Student: The target is the bacterial gliding motility lipoprotein GldH: MLQSCSGAGTQSDFQELPEAGWPLKAPVRFSLSVKDSSSDQSLWIALRHDQDYPFSNIFLITTLGHPNGSVITDTLSYDLAAADGQWLGSGNGIITHQLPFKKGVRFDSAKPYELSIYQAVRSLGSAEGMAILPGVLSVGYVVEKETSKSN

The starting minibinder is: DDELTVRFRGGEIEFRGDSSEELREYIEQFRPSRDARALLRVIERNSEFFRRYEAYIDEEDGEDVLVLRRLD

Tutor: Every structure and binding effect we discuss is computed, not measured.

Student: What happens in the first round, with binder arginine 31 to valine?

Tutor: The predicted effect is negative. A long, charged loop residue becomes short and nonpolar, but neither version has a reliable placement on the target, so contacts cannot say why. The starting design remains our template, the best so far.

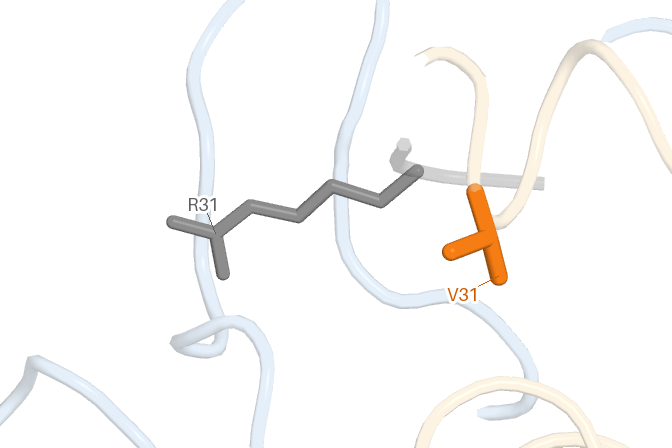
Arginine 31 to valine, with the old binder overlaid on the new pose, the old side chain gray and the new orange; target residues, otherwise blue, are too distant to appear. Dashes in these pictures mark polar contacts in a single prediction; the discussion ignores those that don't recur across predictions.

Student: And valine 42 to isoleucine, in the binder's second helix?

Tutor: That swap is predicted to strengthen binding, and it becomes the template. The binder now has a defined position on the target, yet the slightly larger Ile42 makes no consistent contact there, so its benefit may be indirect.

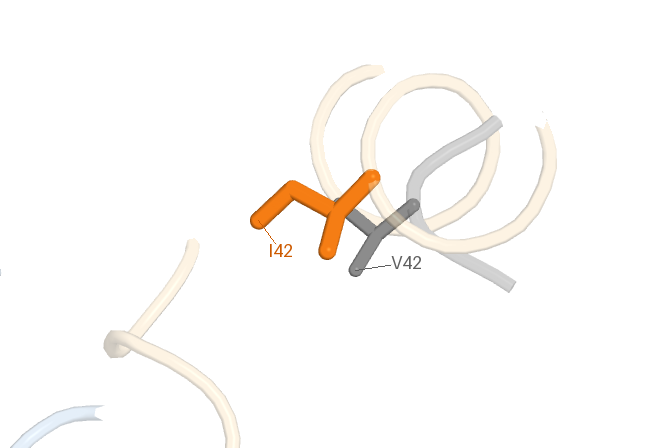
Valine 42 to isoleucine, with no target residue near enough to draw.

Student: Next come leucine 23 to histidine, phenylalanine 30 to leucine and proline 32 to serine.

Tutor: Together they are predicted to destabilize the complex greatly. In the template, Leu23 in the first helix grazes target Leu124. In the following loop, Phe30 rests against target Pro54 and Phe55, and Pro32 against Ala83 and Gly85. The variant has no dependable pose, perhaps because the loop loses both an aromatic surface and proline's stiffness.

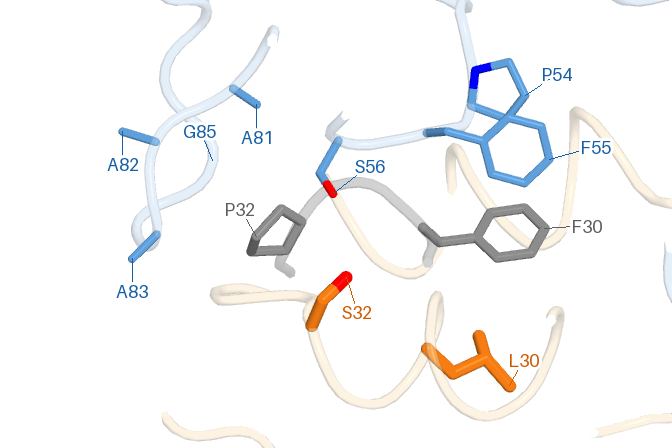
Proline 32 to serine and phenylalanine 30 to leucine, overlaid on the template pose near target Pro54, Phe55, Ala83 and Gly85.

Student: What about arginine 31 to alanine?

Tutor: It is predicted to be very harmful. Binder Arg31 lies against target Gly85 and Trp87, hydrogen-bonds to the Gly85 backbone, and makes a backbone-to-backbone bond with Pro54. With alanine the placement becomes uncertain, which suggests that the long side chain anchors this loop.

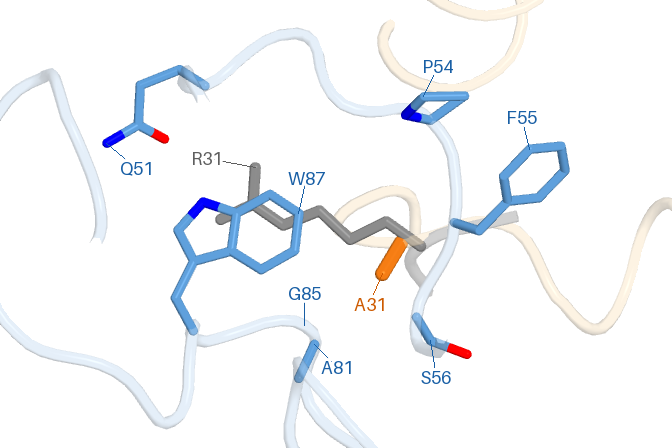
Arginine 31 to alanine, with target Pro54, Gly85 and Trp87.

Student: And phenylalanine 30 to methionine?

Tutor: This is predicted to weaken binding, and the pose is again unclear. Methionine is hydrophobic but flexible, and in this template it may cover target Pro54 and Phe55 less well than a flat ring.

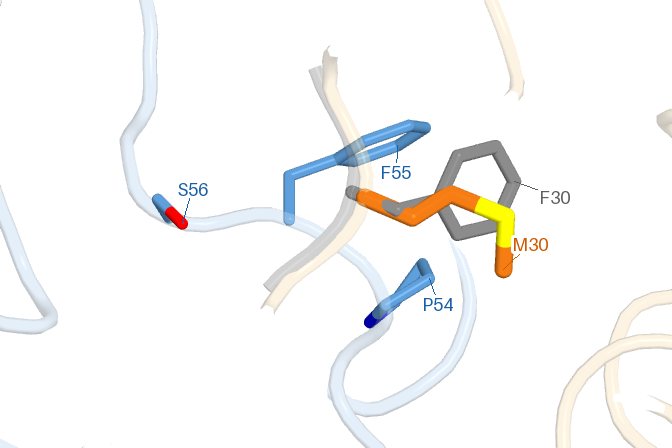
Phenylalanine 30 to methionine, beside target Pro54, Phe55 and Ser56.

Student: How about glutamate 22 to aspartate, arginine 34 to histidine and arginine 45 to lysine?

Tutor: The predicted effect is negative, with no firm placement. Glu22, in the binder's first helix, touches target Leu124 and hydrogen-bonds to the Gly125 backbone. Arg45, in the second, forms a salt bridge with target Asp52, while the loop's Arg34 has no lasting partner. Aspartate and lysine preserve charge but shorten reach, which may matter, though no swap is isolated.

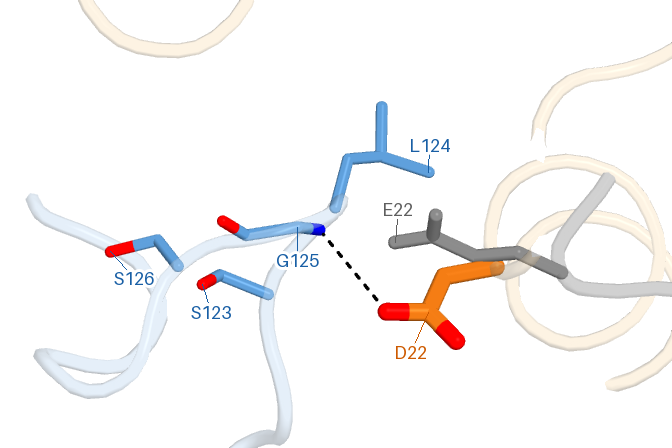
Glutamate 22 to aspartate, near target Leu124 and Gly125.

Student: Then glutamate 22 to lysine, arginine 31 to leucine and tyrosine 53 to glutamate?

Tutor: These are predicted to diminish binding sharply, leaving the pose unresolved. Lysine cannot accept a hydrogen bond as glutamate can, and leucine lacks the polar tip that Arg31 offers target Gly85. Tyr53, on the binder's third strand, only brushes target Leu124, so its role is harder to judge.

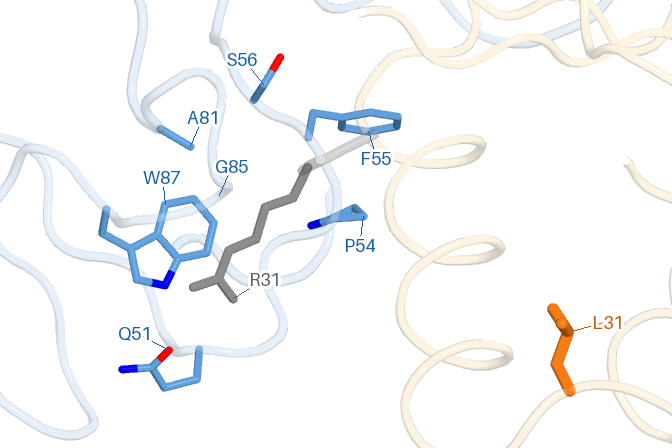
Arginine 31 to leucine, overlaid on the template pose by target Pro54, Gly85 and Trp87.

Student: What of phenylalanine 30 to methionine, asparagine 46 to leucine and phenylalanine 49 to glutamate?

Tutor: The trio is predicted to boost binding greatly and becomes the template. In the loop after the binder's second helix, Asn46 touches only target Pro54, whereas Leu46 also reaches Phe55, Met130 and Pro134, a nonpolar patch suited to leucine. Glu49 gives up phenylalanine's contact with Pro134, keeps Met130, and hydrogen-bonds to Ser123 and the Leu124 backbone. Met30 retains only Phe55.

Elsewhere, binder Ile42 now meets target Pro54, and Arg45 gains a salt bridge with Asp50 and a bond to the Asp52 backbone. Since Met30 alone is unfavorable, the gain probably comes from position 46, 49 or both.

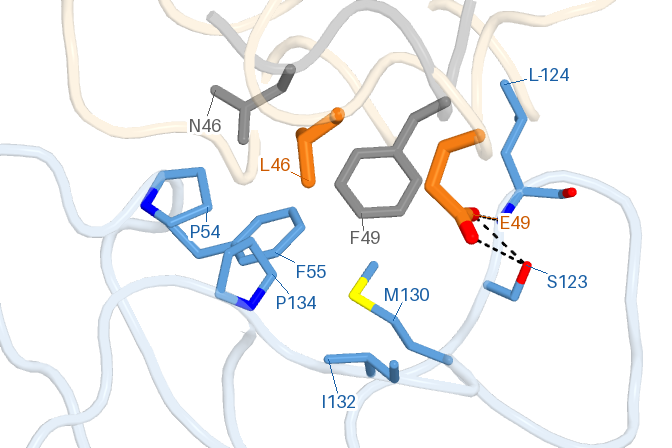
Phenylalanine 49 to glutamate and asparagine 46 to leucine, among target Pro54, Phe55, Ser123, Leu124, Met130 and Pro134.

Student: From there, methionine 30 to aspartate, proline 32 to alanine and arginine 45 to glutamate?

Tutor: The predicted effect is strongly negative, and the binder loses its clear placement. Glu45 would put a negative charge beside target Asp50 and Asp52, while Asp30 would put one against the nonpolar Phe55. Ala32 also gives up proline's ring beside target Ala83 and Gly85. Any of these could contribute.

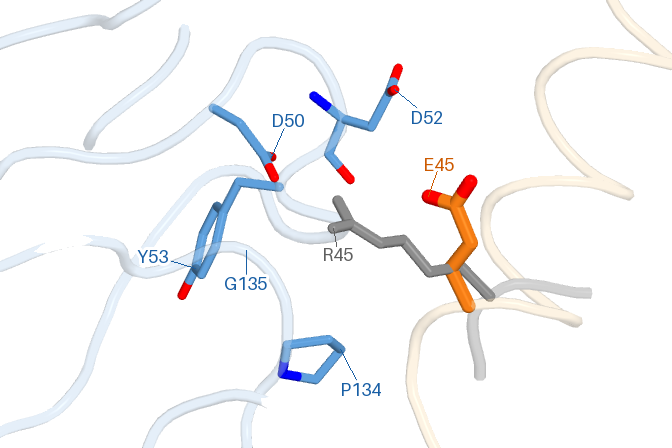
Arginine 45 to glutamate, overlaid on the template pose near target Asp50, Asp52 and Pro134.

Student: And leucine 23 to glycine, proline 32 to threonine and glutamate 49 to arginine?

Tutor: They are predicted to weaken binding severely, with no trustworthy pose. Glycine may loosen the binder's first helix, threonine may relax its loop, and arginine reverses the charge facing target Ser123 and Leu124.

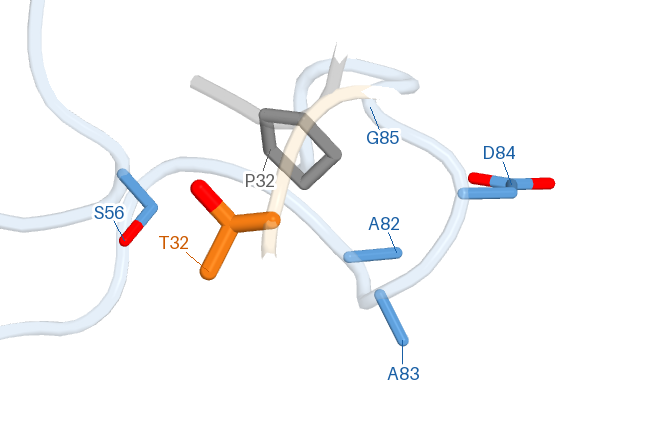
Proline 32 to threonine, overlaid on the template pose by target Ala83 and Gly85.

Student: What about proline 32 to glycine, arginine 45 to glutamine and glutamate 49 to alanine?

Tutor: This set is predicted to be highly harmful. A pose survives, but its contacts thin out. Gly32 leaves target Ala83 and Gly85 and just skims Pro54. Neutral Gln45 loses the Asp50 salt bridge and hardly reaches Asp52 and Pro134. Ala49 grazes target Ser123 and Leu124 without hydrogen bonds, and binder Arg31 loses a bond to the target's Gln51 backbone.

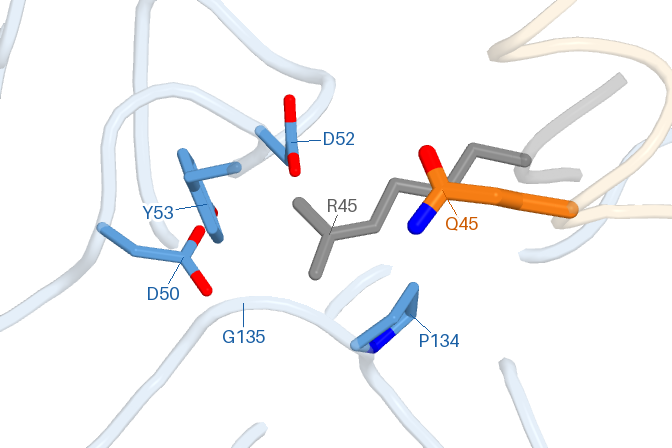
Arginine 45 to glutamine, near target Asp50, Asp52 and Pro134.

Student: Next, methionine 30 to phenylalanine, leucine 46 to isoleucine and glutamate 49 to isoleucine?

Tutor: These are predicted to stabilize the complex, giving a new template. Phe30 still meets target Phe55, and Ile46 keeps all four of leucine's partners. Ile49 trades hydrogen bonds for nonpolar contact with target Leu124 and Met130. Those bonds therefore seem dispensable, though no single swap can take the credit.

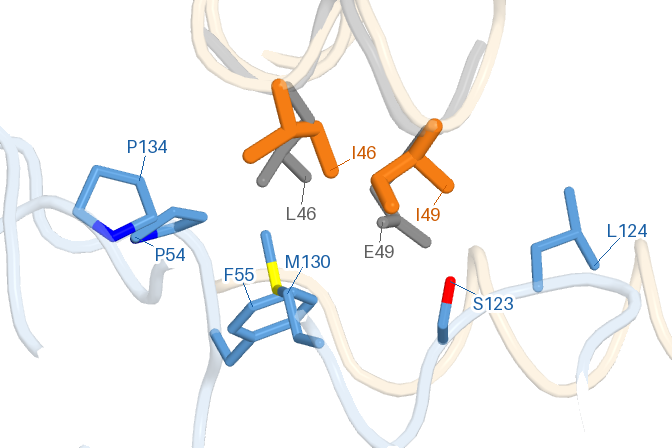
Leucine 46 to isoleucine and glutamate 49 to isoleucine, with target Pro54, Phe55, Leu124, Met130 and Pro134.

Student: And phenylalanine 30 to methionine, serine 33 to glycine and isoleucine 46 to leucine?

Tutor: Binding is predicted to weaken greatly. Met30 keeps target Phe55, but Leu46 lacks isoleucine's contact with Met130. Ser33 has no regular partner, and Gly33 merely brushes target Gly85. Nearby, binder Arg31 loses its hold on Gly85, and Pro32 its contact with Ala83. Met30 and Leu46 both appear in an earlier template, so a loop loosened by glycine is a plausible, unproven cause.

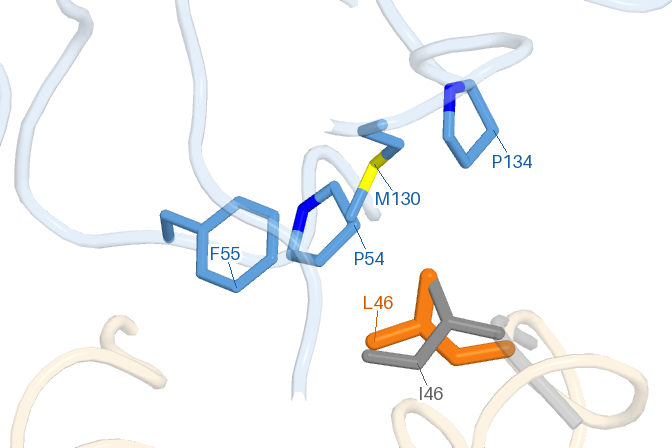
Isoleucine 46 to leucine, among target Pro54, Phe55, Met130 and Pro134.

Student: How about phenylalanine 30 to glutamate, arginine 31 to glutamine and arginine 45 to glutamate?

Tutor: The predicted effect is heavily negative, and no convincing pose remains. Acids would face both the target's nonpolar Phe55 and its acidic Asp50. Gln31 may also be too short to reach the target's Gln51 and Gly85 backbones as arginine does.

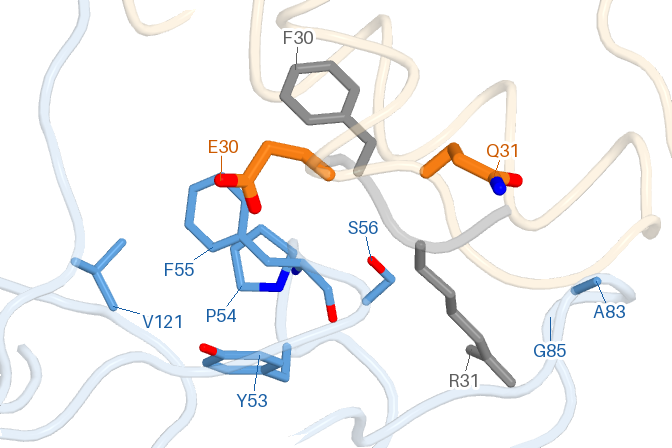
Arginine 31 to glutamine and phenylalanine 30 to glutamate, overlaid on the template pose by target Pro54, Phe55 and Gly85.

Student: Then tyrosine 26 to methionine, phenylalanine 30 to histidine and arginine 31 to valine?

Tutor: They are predicted to destabilize the complex badly, leaving its arrangement uncertain. Tyr26, in the binder's first helix, lies against target Phe55, Ser123 and Leu124 and hydrogen-bonds to the Arg122 backbone. Methionine has neither its ring nor its hydroxyl. His30 is also more polar than phenylalanine, and Val31 lacks arginine's reach.

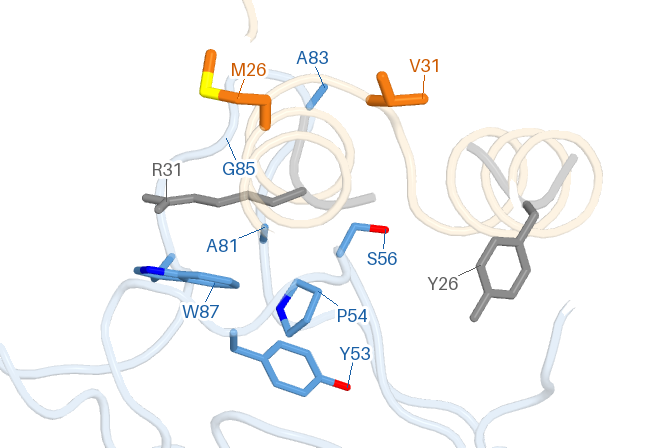
Arginine 31 to valine and tyrosine 26 to methionine, overlaid on the template pose, with target Pro54, Gly85 and Trp87.

Student: What of glutamine 29 to threonine, phenylalanine 30 to tyrosine and tyrosine 53 to valine?

Tutor: A large loss of binding is predicted, with no secure placement. Gln29, in the binder's first helix, bonds to target Ser56 through its backbone and to Asn57 through its side chain. Threonine may fall short of Asn57, but the added hydroxyl at 30 and the lost ring at 53 cloud that reading.

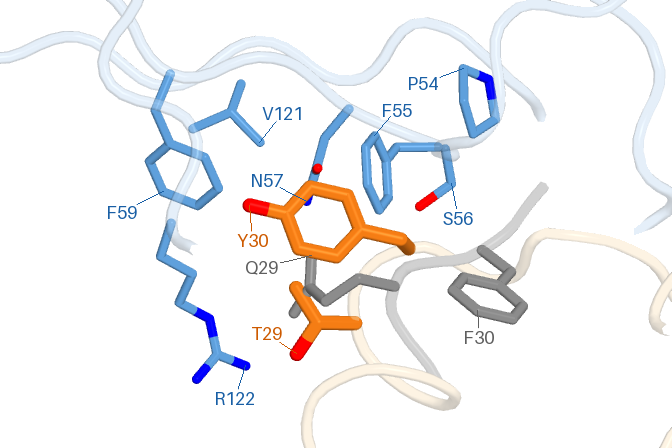
Phenylalanine 30 to tyrosine and glutamine 29 to threonine, overlaid on the template pose near target Phe55, Ser56 and Asn57.

Student: And leucine 23 to glycine, glutamine 29 to leucine and tyrosine 53 to histidine?

Tutor: This combination is predicted to be very harmful, and its pose is doubtful. Leucine's side chain cannot hydrogen-bond to target Asn57. Binder Leu23 and Tyr53 only skim target Leu124, so replacing them may matter more to the binder's own fold.

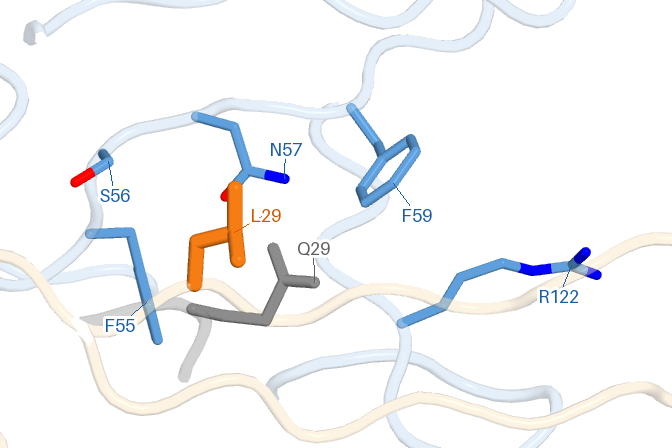
Glutamine 29 to leucine, by target Ser56 and Asn57.

Student: What does phenylalanine 30 to tyrosine do alone?

Tutor: It is predicted to diminish binding steeply. Tyr30 still touches target Phe55, and binder Arg31 even gains target Ala81. However, binder Glu22 loses target Leu124, and Tyr26 loses both Phe55 and its bond to Arg122. Accommodating one hydroxyl seems to shift the first helix.

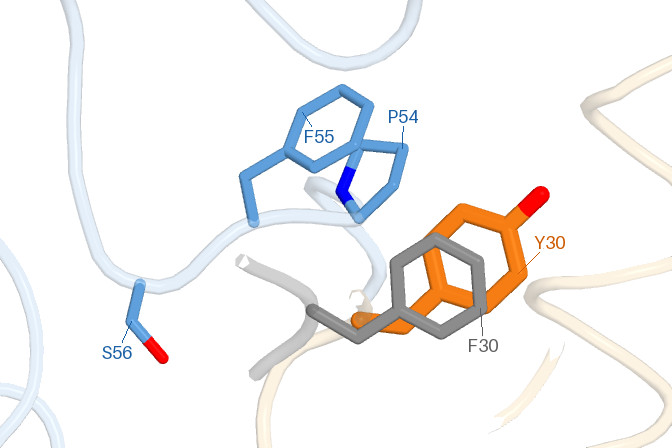
Phenylalanine 30 to tyrosine, beside target Pro54, Phe55 and Ser56.

Student: And proline 32 to tryptophan?

Tutor: The predicted effect is strongly negative, with no reliable pose. Binder Pro32 nestles against target Ser56, Ala83 and Gly85. Tryptophan is probably too bulky there, and it also removes proline's constraint on the backbone.

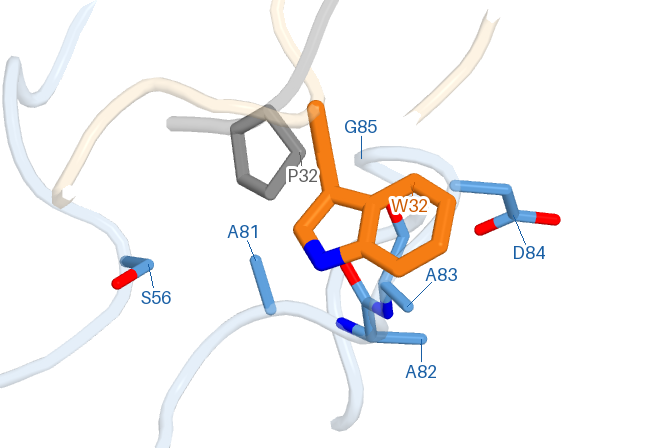
Proline 32 to tryptophan, overlaid on the template pose near target Ser56, Ala83 and Gly85.

Student: Which design is best overall?

Tutor: The template from round twelve, which differs from the start by isoleucines at 42, 46 and 49. It is predicted to bind far more strongly, with a confidently modelled interface: DDELTVRFRGGEIEFRGDSSEELREYIEQFRPSRDARALLRIIERISEIFRRYEAYIDEEDGEDVLVLRRLD

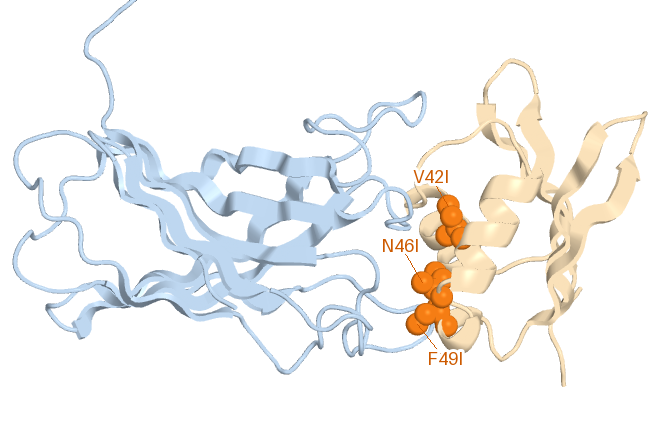
The whole final complex, with the target pale blue, the binder pale orange and side chains changed from the start as orange spheres.

Student: So what does this target want from a binder?

Tutor: The predictions favor nonpolar coverage of its exposed loops: binder Phe30 on target Phe55, Ile42 on Pro54, Ile46 across Pro54, Phe55, Met130 and Pro134, Ile49 on Leu124 and Met130, and Phe50 on Leu124.

Around that, they favor binder Arg31 reaching target Gln51, Gly85 and Trp87, a compact Pro32 beside it, and a positive Arg45 facing target Asp50 and Asp52. The first helix adds hydrogen bonds from Glu22, Tyr26 and Gln29 to target Gly125, Arg122 and Asn57, respectively.

Single swaps argue against shortening Arg31, adding a hydroxyl at 30 or putting tryptophan at 32. Less certainly, because the swaps come in groups, the predictions disfavor acids at 30 or 45 and glycine in the first helix or the loop after it.